User: The target is a DUF1840 domain-containing protein.

Target sequence: MLVKFNSSTSGQIMMLSPVARQLLEILQKDCTARGVITTEQLPEAIARLRRAVADGRASPAEAVAAQTTSPARSDDSNDDQKVDGPPIGLAQRAFPLIELLEWTRKEDGFVLWEAAKDF

Starting minibinder sequence: SNFDADERFFERLVKKALRRVAKRRGIKLDIDNYENYGPTVMVDKDGKIKIWVKGGLLPVIIN

Predicted starting complex, target first:
């Protein structure tokens, strides 16, 4: 299902509802058919997304993987040297929205989102 | 509604980007199941379009 984020001052982003849900949950927003990230909320919203990217490279389903030891993690880190490349993490999903929010904040705008139904 | 047109636009842009990535990198992608690549489309205020796809693929910019 398509979800649209529209900036009052900048541009728009379209993404699918599973990704939008993940990002809105980080922002502590309900995944309603319509909603707003107000001008006053932009600084905290940006900070939440950036903190989640920095802290939560593992998906929520990977919480058990946080118990990996440093030597084993170093071996797992070699995955970035393989043909598979790194898995798509939160950073790749969040950066388009972070960019939109930062540009919108610079212009003192706000961001609305819209979908066909709650998700 | 507006969402029907927006969904067709989104699908068209993402499939175009995936075909370009497939050709440029010499790989096969499942274009018909484009949703599995977790696509995101951004349109800036100047009308420039950026497309991100999942699976370790780099962002694709279509102007």
């Amino acid at each position: 299902m398509l979800v649209k984020f529209n900036s009052s001052t900048s541009g728009q982003i379209m993404m699918l509802s599973p990704v939008a849900r993940q990002l809105l949950e980080i922002l502590q927003k309900d995944c309603t058919a319509r909603g707003v990230i107000t001008t006053e909320q932009l600084p905290e919203a940006i900070a939440r997304l950036r903190r989640a990217v920095a802290d939560g490279r593992a998906s929520p389903a990977e919480a058990v993987a946080a118990q990996t030891t440093s030597p084993a993690r170093s071996d797992d880190s070699n995955d970035d040297q393989k043909v598979d490349g790194p898995p798509i993490g939160l950073a790749q999903r969040a950066f388009p929205l972070i960019e939109l929010l930062e540009w919108t904040r610079k212009e003192d705008g706000f961001v609305l989102w819209e979908a066909a139904k709650d998700f | 509604s507006n969402f029907d047109a927006d969904e067709r636009f989104f699908e068209r842009l993402v499939k175009k980007a995936l075909r370009r990535v497939a050709k440029r990198r010499g790989i096969k992608l499942d274009i018909d199941n484009y949703e599995n690549y977790g696509p995101t489309v951004m349109v800036d205020k100047d009308g420039k379009i950026k497309i991100w796809v999942k699976g370790g693929l780099l962002p694709v910019i279509i102007n």

Advisor: All structures and binding effects here are computed rather than measured, so they may be mistaken.

User: What does F10L do to the binder in the first round?

Advisor: F10, in the binder's first helix, rests against the target's L2, M14, M15 and L16. With leucine there, predicted binding is reduced, so the starting design remains the reference, meaning the best design so far. L10 reaches only M14, which suggests that the broad aromatic ring is needed to span this hydrophobic patch.

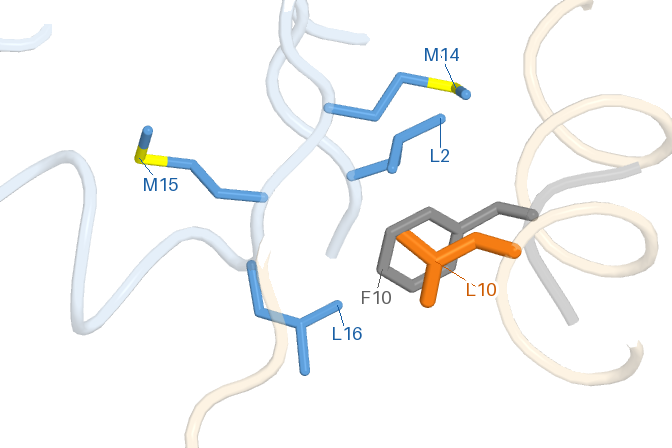
F10L beside target L2, M14, M15 and L16, with the old side chain in gray, the new one in orange and target residues in blue. Each close-up shows one of several predicted models, with close polar atoms joined by dashes; a bond that most other predictions lack is treated as absent in the text.

User: What about V43T?

Advisor: V43, in the binder's first strand, makes a backbone-to-backbone hydrogen bond with target Q12. Predicted binding is essentially unchanged, and the reference stays. T43 keeps that bond, probably because threonine is also beta-branched and suits a strand, while the bond itself involves no side chain.

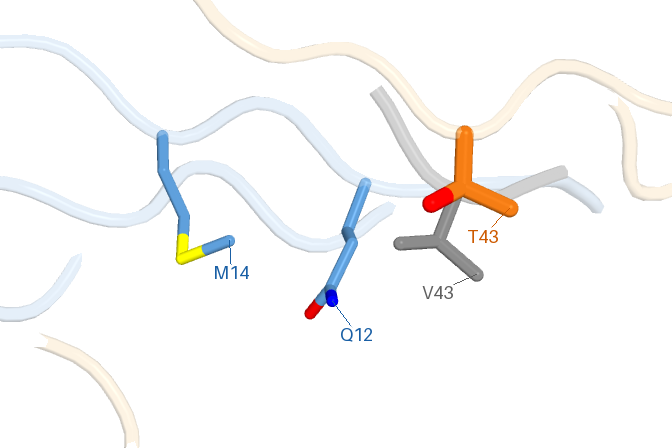
V43T with target Q12 and M14.

User: How does T40I fare, in the same strand?

Advisor: T40 lies against the target's M15 and P96. The mutant is a better predicted binder and becomes the reference. I40 still meets P96 and touches target V19 and R93 in place of M15. Trading a hydroxyl for a larger hydrocarbon branch likely suits this surface, where even arginine offers a nonpolar stretch of side chain.

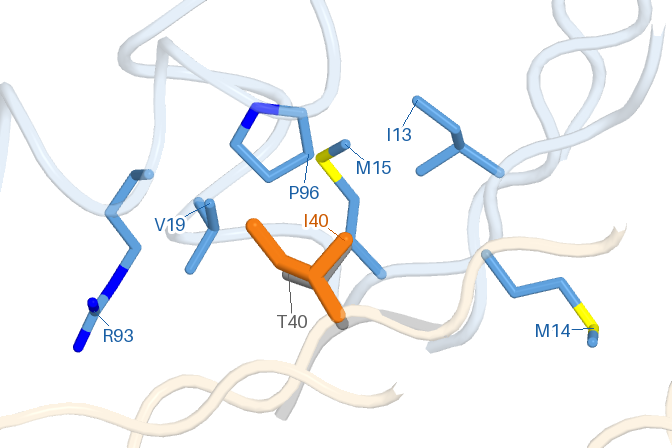
T40I among target I13, M14, M15, V19, R93 and P96.

User: With I40 carried forward, what happens with L57I?

Advisor: L57, in a binder loop, only grazes target Q92. The mutation makes no real difference to predicted binding and is not kept. I57 has the same faint contact, so moving the branch point seems to offer little here.

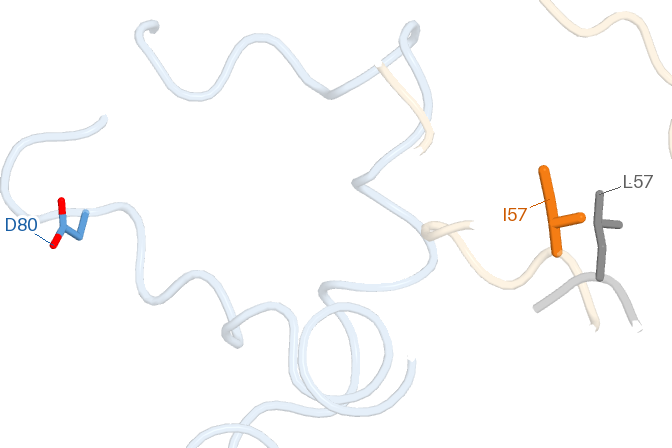
L57I shown with target D80.

User: And G38D?

Advisor: G38 sits in the loop before the binder's first strand, just brushing target V19. Predicted binding is improved, and D38 joins I40 in the reference. The aspartate leans on V19 and forms a salt bridge with target R93. Placing a negative charge beside that arginine is a likely source of the gain, though the added packing or a less flexible loop may also contribute.

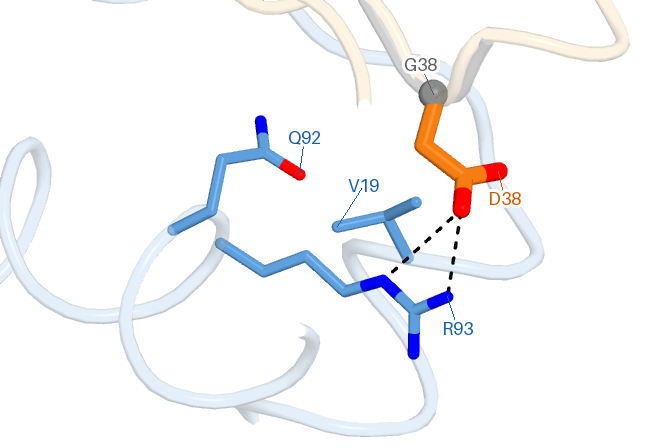
G38D near target V19, Q92 and R93.

User: What does the round with I51V show?

Advisor: I51 belongs to the binder's second strand and has no lasting contact with the target. Valine leaves predicted binding about the same, so I51 stays. V51 does not engage the target either, and the modelled fold apparently tolerates a side chain one carbon smaller.

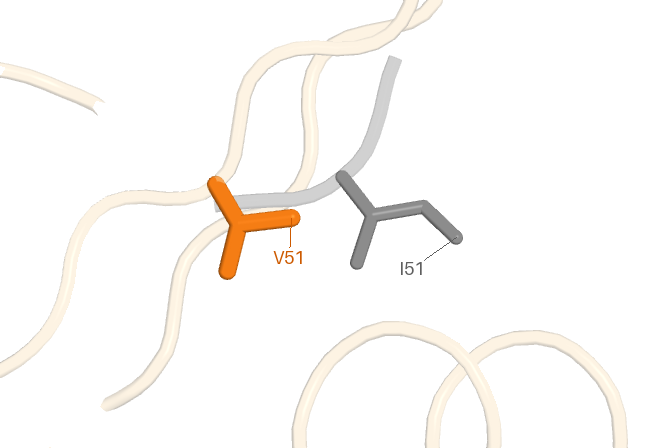
I51V, with no target residue near enough to draw.

User: Back at position 38, what is the effect of D38F?

Advisor: The reference's D38 touches target V19 and pairs with the charge of R93. This variant is a poorer predicted binder, so aspartate is retained. F38 contacts both of those residues but cannot form the salt bridge. That suggests the position rewards complementary charge more than hydrophobic bulk.

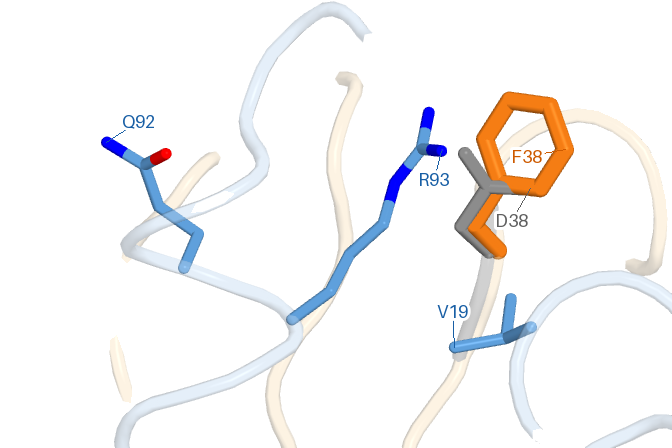
D38F near target V19, Q92 and R93.

User: What follows from L13N?

Advisor: L13, in the binder's first helix, makes no consistent contact with the target. Predicted binding holds level, and the reference stands. N13 also stays off the target. Elsewhere, binder V41 stops packing against target M14, apparently at little cost.

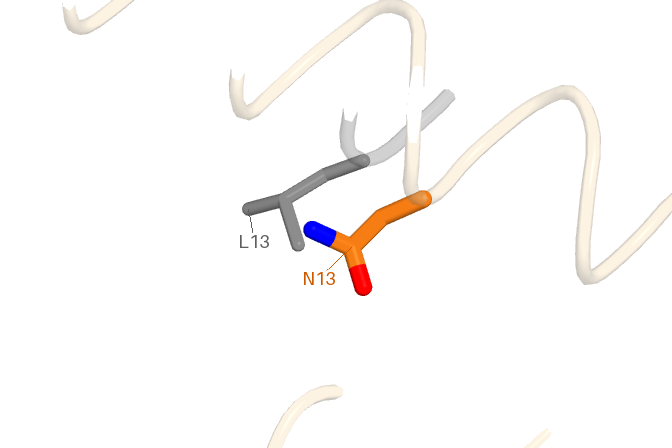
L13N, with no target residue within drawing range.

User: How about K45L?

Advisor: K45, in the loop after the binder's first strand, hydrogen-bonds through its backbone to the backbone of target S10. The result is a comparable predicted binder, and lysine stays. L45 nestles against S10 but lacks the hydrogen bond, so one interaction may roughly replace the other.

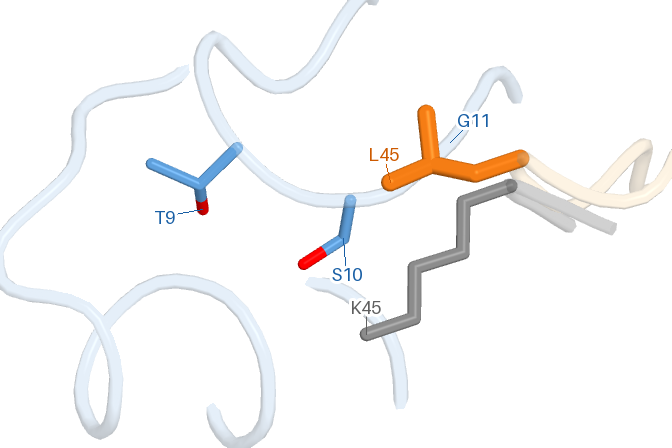
K45L alongside target T9, S10 and G11.

User: What does F3Q do?

Advisor: F3, early in the binder's first helix, lies across the target's K4, E114, A115 and A116. Predicted binding is unchanged, and the mutation is set aside. Q3 merely skims target L2 and A116. The contacts do not explain why losing so much packing costs so little.

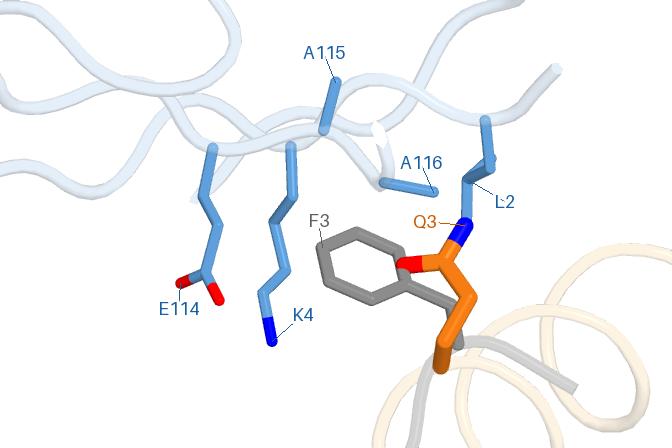
F3Q with target L2, K4, E114, A115 and A116.

User: And V41I, in the binder's first strand?

Advisor: V41 meets target M14 through both side-chain packing and a hydrogen bond between backbones. There is no appreciable shift in predicted binding, so valine remains. I41 preserves the bond and loses the packing, hinting that the backbone pairing matters more here.

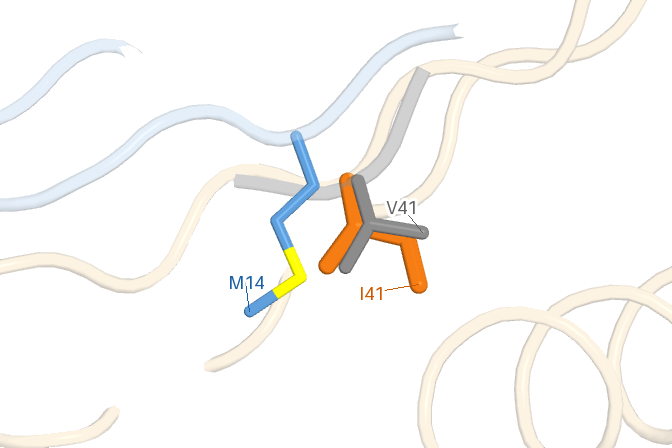
V41I next to target M14.

User: What comes of V53T?

Advisor: V53, in a binder loop, has only a glancing contact with target Q92. The variant is neither a better nor a poorer predicted binder and is not adopted. T53 touches Q92 just as lightly, and its hydroxyl seems to find no partner on the target.

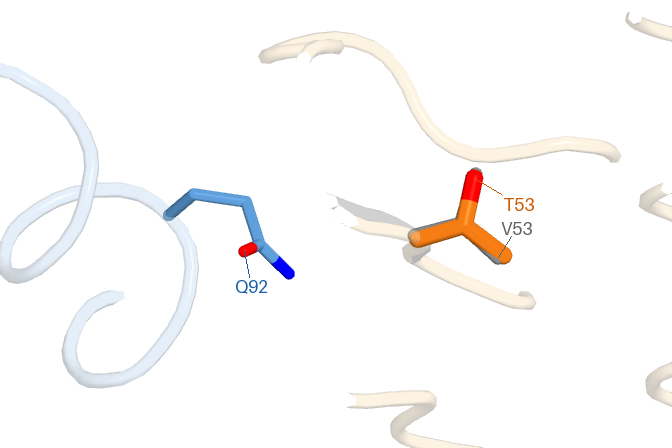
V53T next to target Q92.

User: How does the charge reversal D46K turn out?

Advisor: D46 occupies a binder loop with no persistent target contact. Predicted binding stays much as it is, and so does the reference. K46 gains no contact, so the charge here probably has little bearing on the interface.

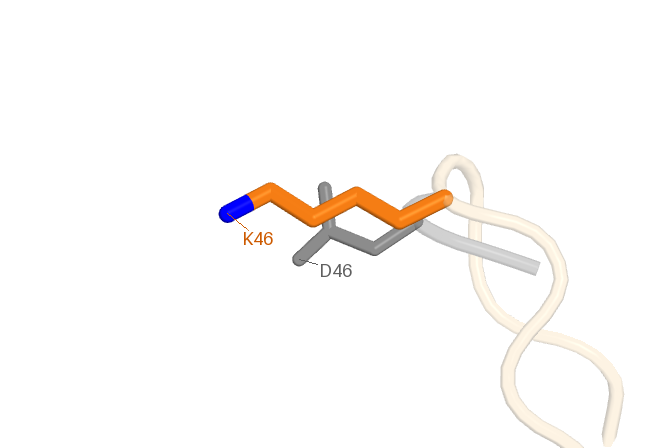
D46K, with the old binder overlaid on the new pose and no target residue close enough to show.

User: Returning to position 41, what about V41S?

Advisor: V41 has its backbone bond and side-chain contact with target M14. With serine, predicted binding is again unchanged, and V41 is kept. S41 holds the bond without the packing. Binder F9 also loses touch with M14, while binder D6 gains contact with it and binder G56 makes a backbone hydrogen bond to target Q92. These shifts may offset each other, but the feature shared by valine, isoleucine and serine is the backbone bond.

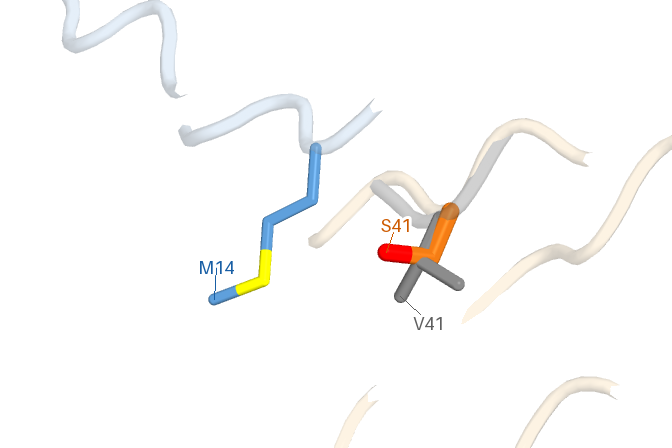
V41S next to target M14.

User: What happens with F3I?

Advisor: The binder's F3 ring covers target K4, E114, A115 and A116. Isoleucine gives a similar predicted binder and is not carried forward. I3 retains only A116. Together with F3Q, this suggests that the ring contributes less than its spread of contacts implies.

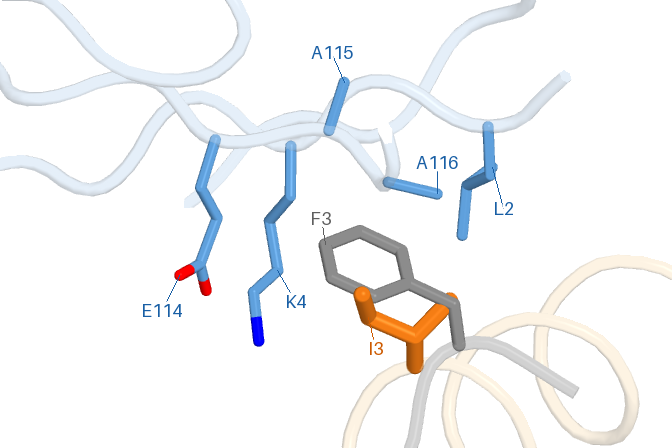
F3I with target L2, K4, E114, A115 and A116.

User: What is the effect of K54N?

Advisor: K54, in a binder loop, lightly touches target Q92. Predicted binding is reduced, so the reference keeps lysine. N54 instead grazes target I88. Such faint contacts do not account for the drop, though a change in loop shape or charge could be involved.

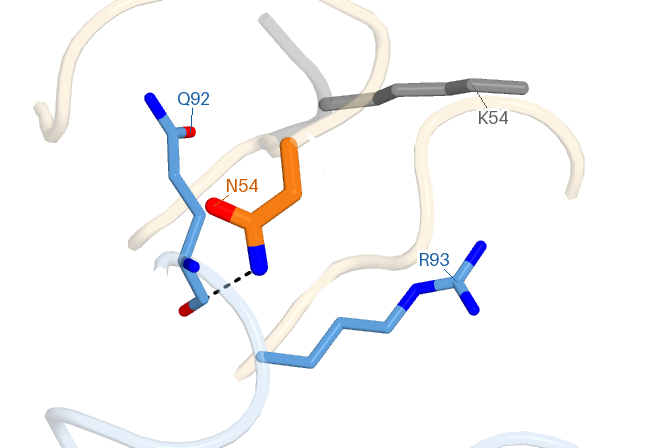
K54N near target Q92 and R93.

User: Which design ranks highest overall?

Advisor: The reference carrying T40I and G38D does. It is a far better predicted binder than the starting design, and its interface is modelled with confidence.

Final sequence: SNFDADERFFERLVKKALRRVAKRRGIKLDIDNYENYDPIVMVDKDGKIKIWVKGGLLPVIIN

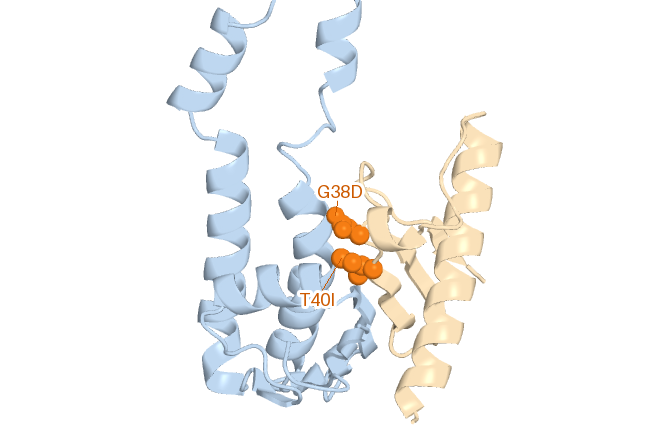
The whole final complex, with the target in pale blue, the binder in pale orange and the side chains changed by G38D and T40I as orange spheres.

User: So what does this target want from a binder?

Advisor: The predictions favor a binder strand paired with the target's strand, with positions 41 and 43 bonding through the backbone to target M14 and Q12. Side-chain identity looks flexible there, since every substitution tried preserves both the bond and predicted binding.

Side chains matter more around that pairing. The predictions prefer an aromatic ring at binder position 10, over target L2, M14, M15 and L16. They favor a branched hydrophobic residue at 40, against target R93 and P96, and an acidic one at 38, touching target V19 and pairing with R93. Lysine is also preferred to asparagine at 54, for unclear reasons.

The final model has further salt bridges from binder D6 to target K4 and from binder K50 to target E99. Binder M42 and W52 both contact target P96, and binder L57 now sits against target I88, A91 and Q92. How much these contribute is open, since only L57 is varied, and in a design where it hardly reaches the target.

The changes to avoid, by these predictions, are shrinking binder F10 to leucine, exchanging the charge of D38 for an aromatic ring, and replacing K54 with asparagine. The mutations tried away from the interface, at 13, 46 and 51, bring no predicted gain, and position 3 shows that a residue can touch a wide area and still be replaceable.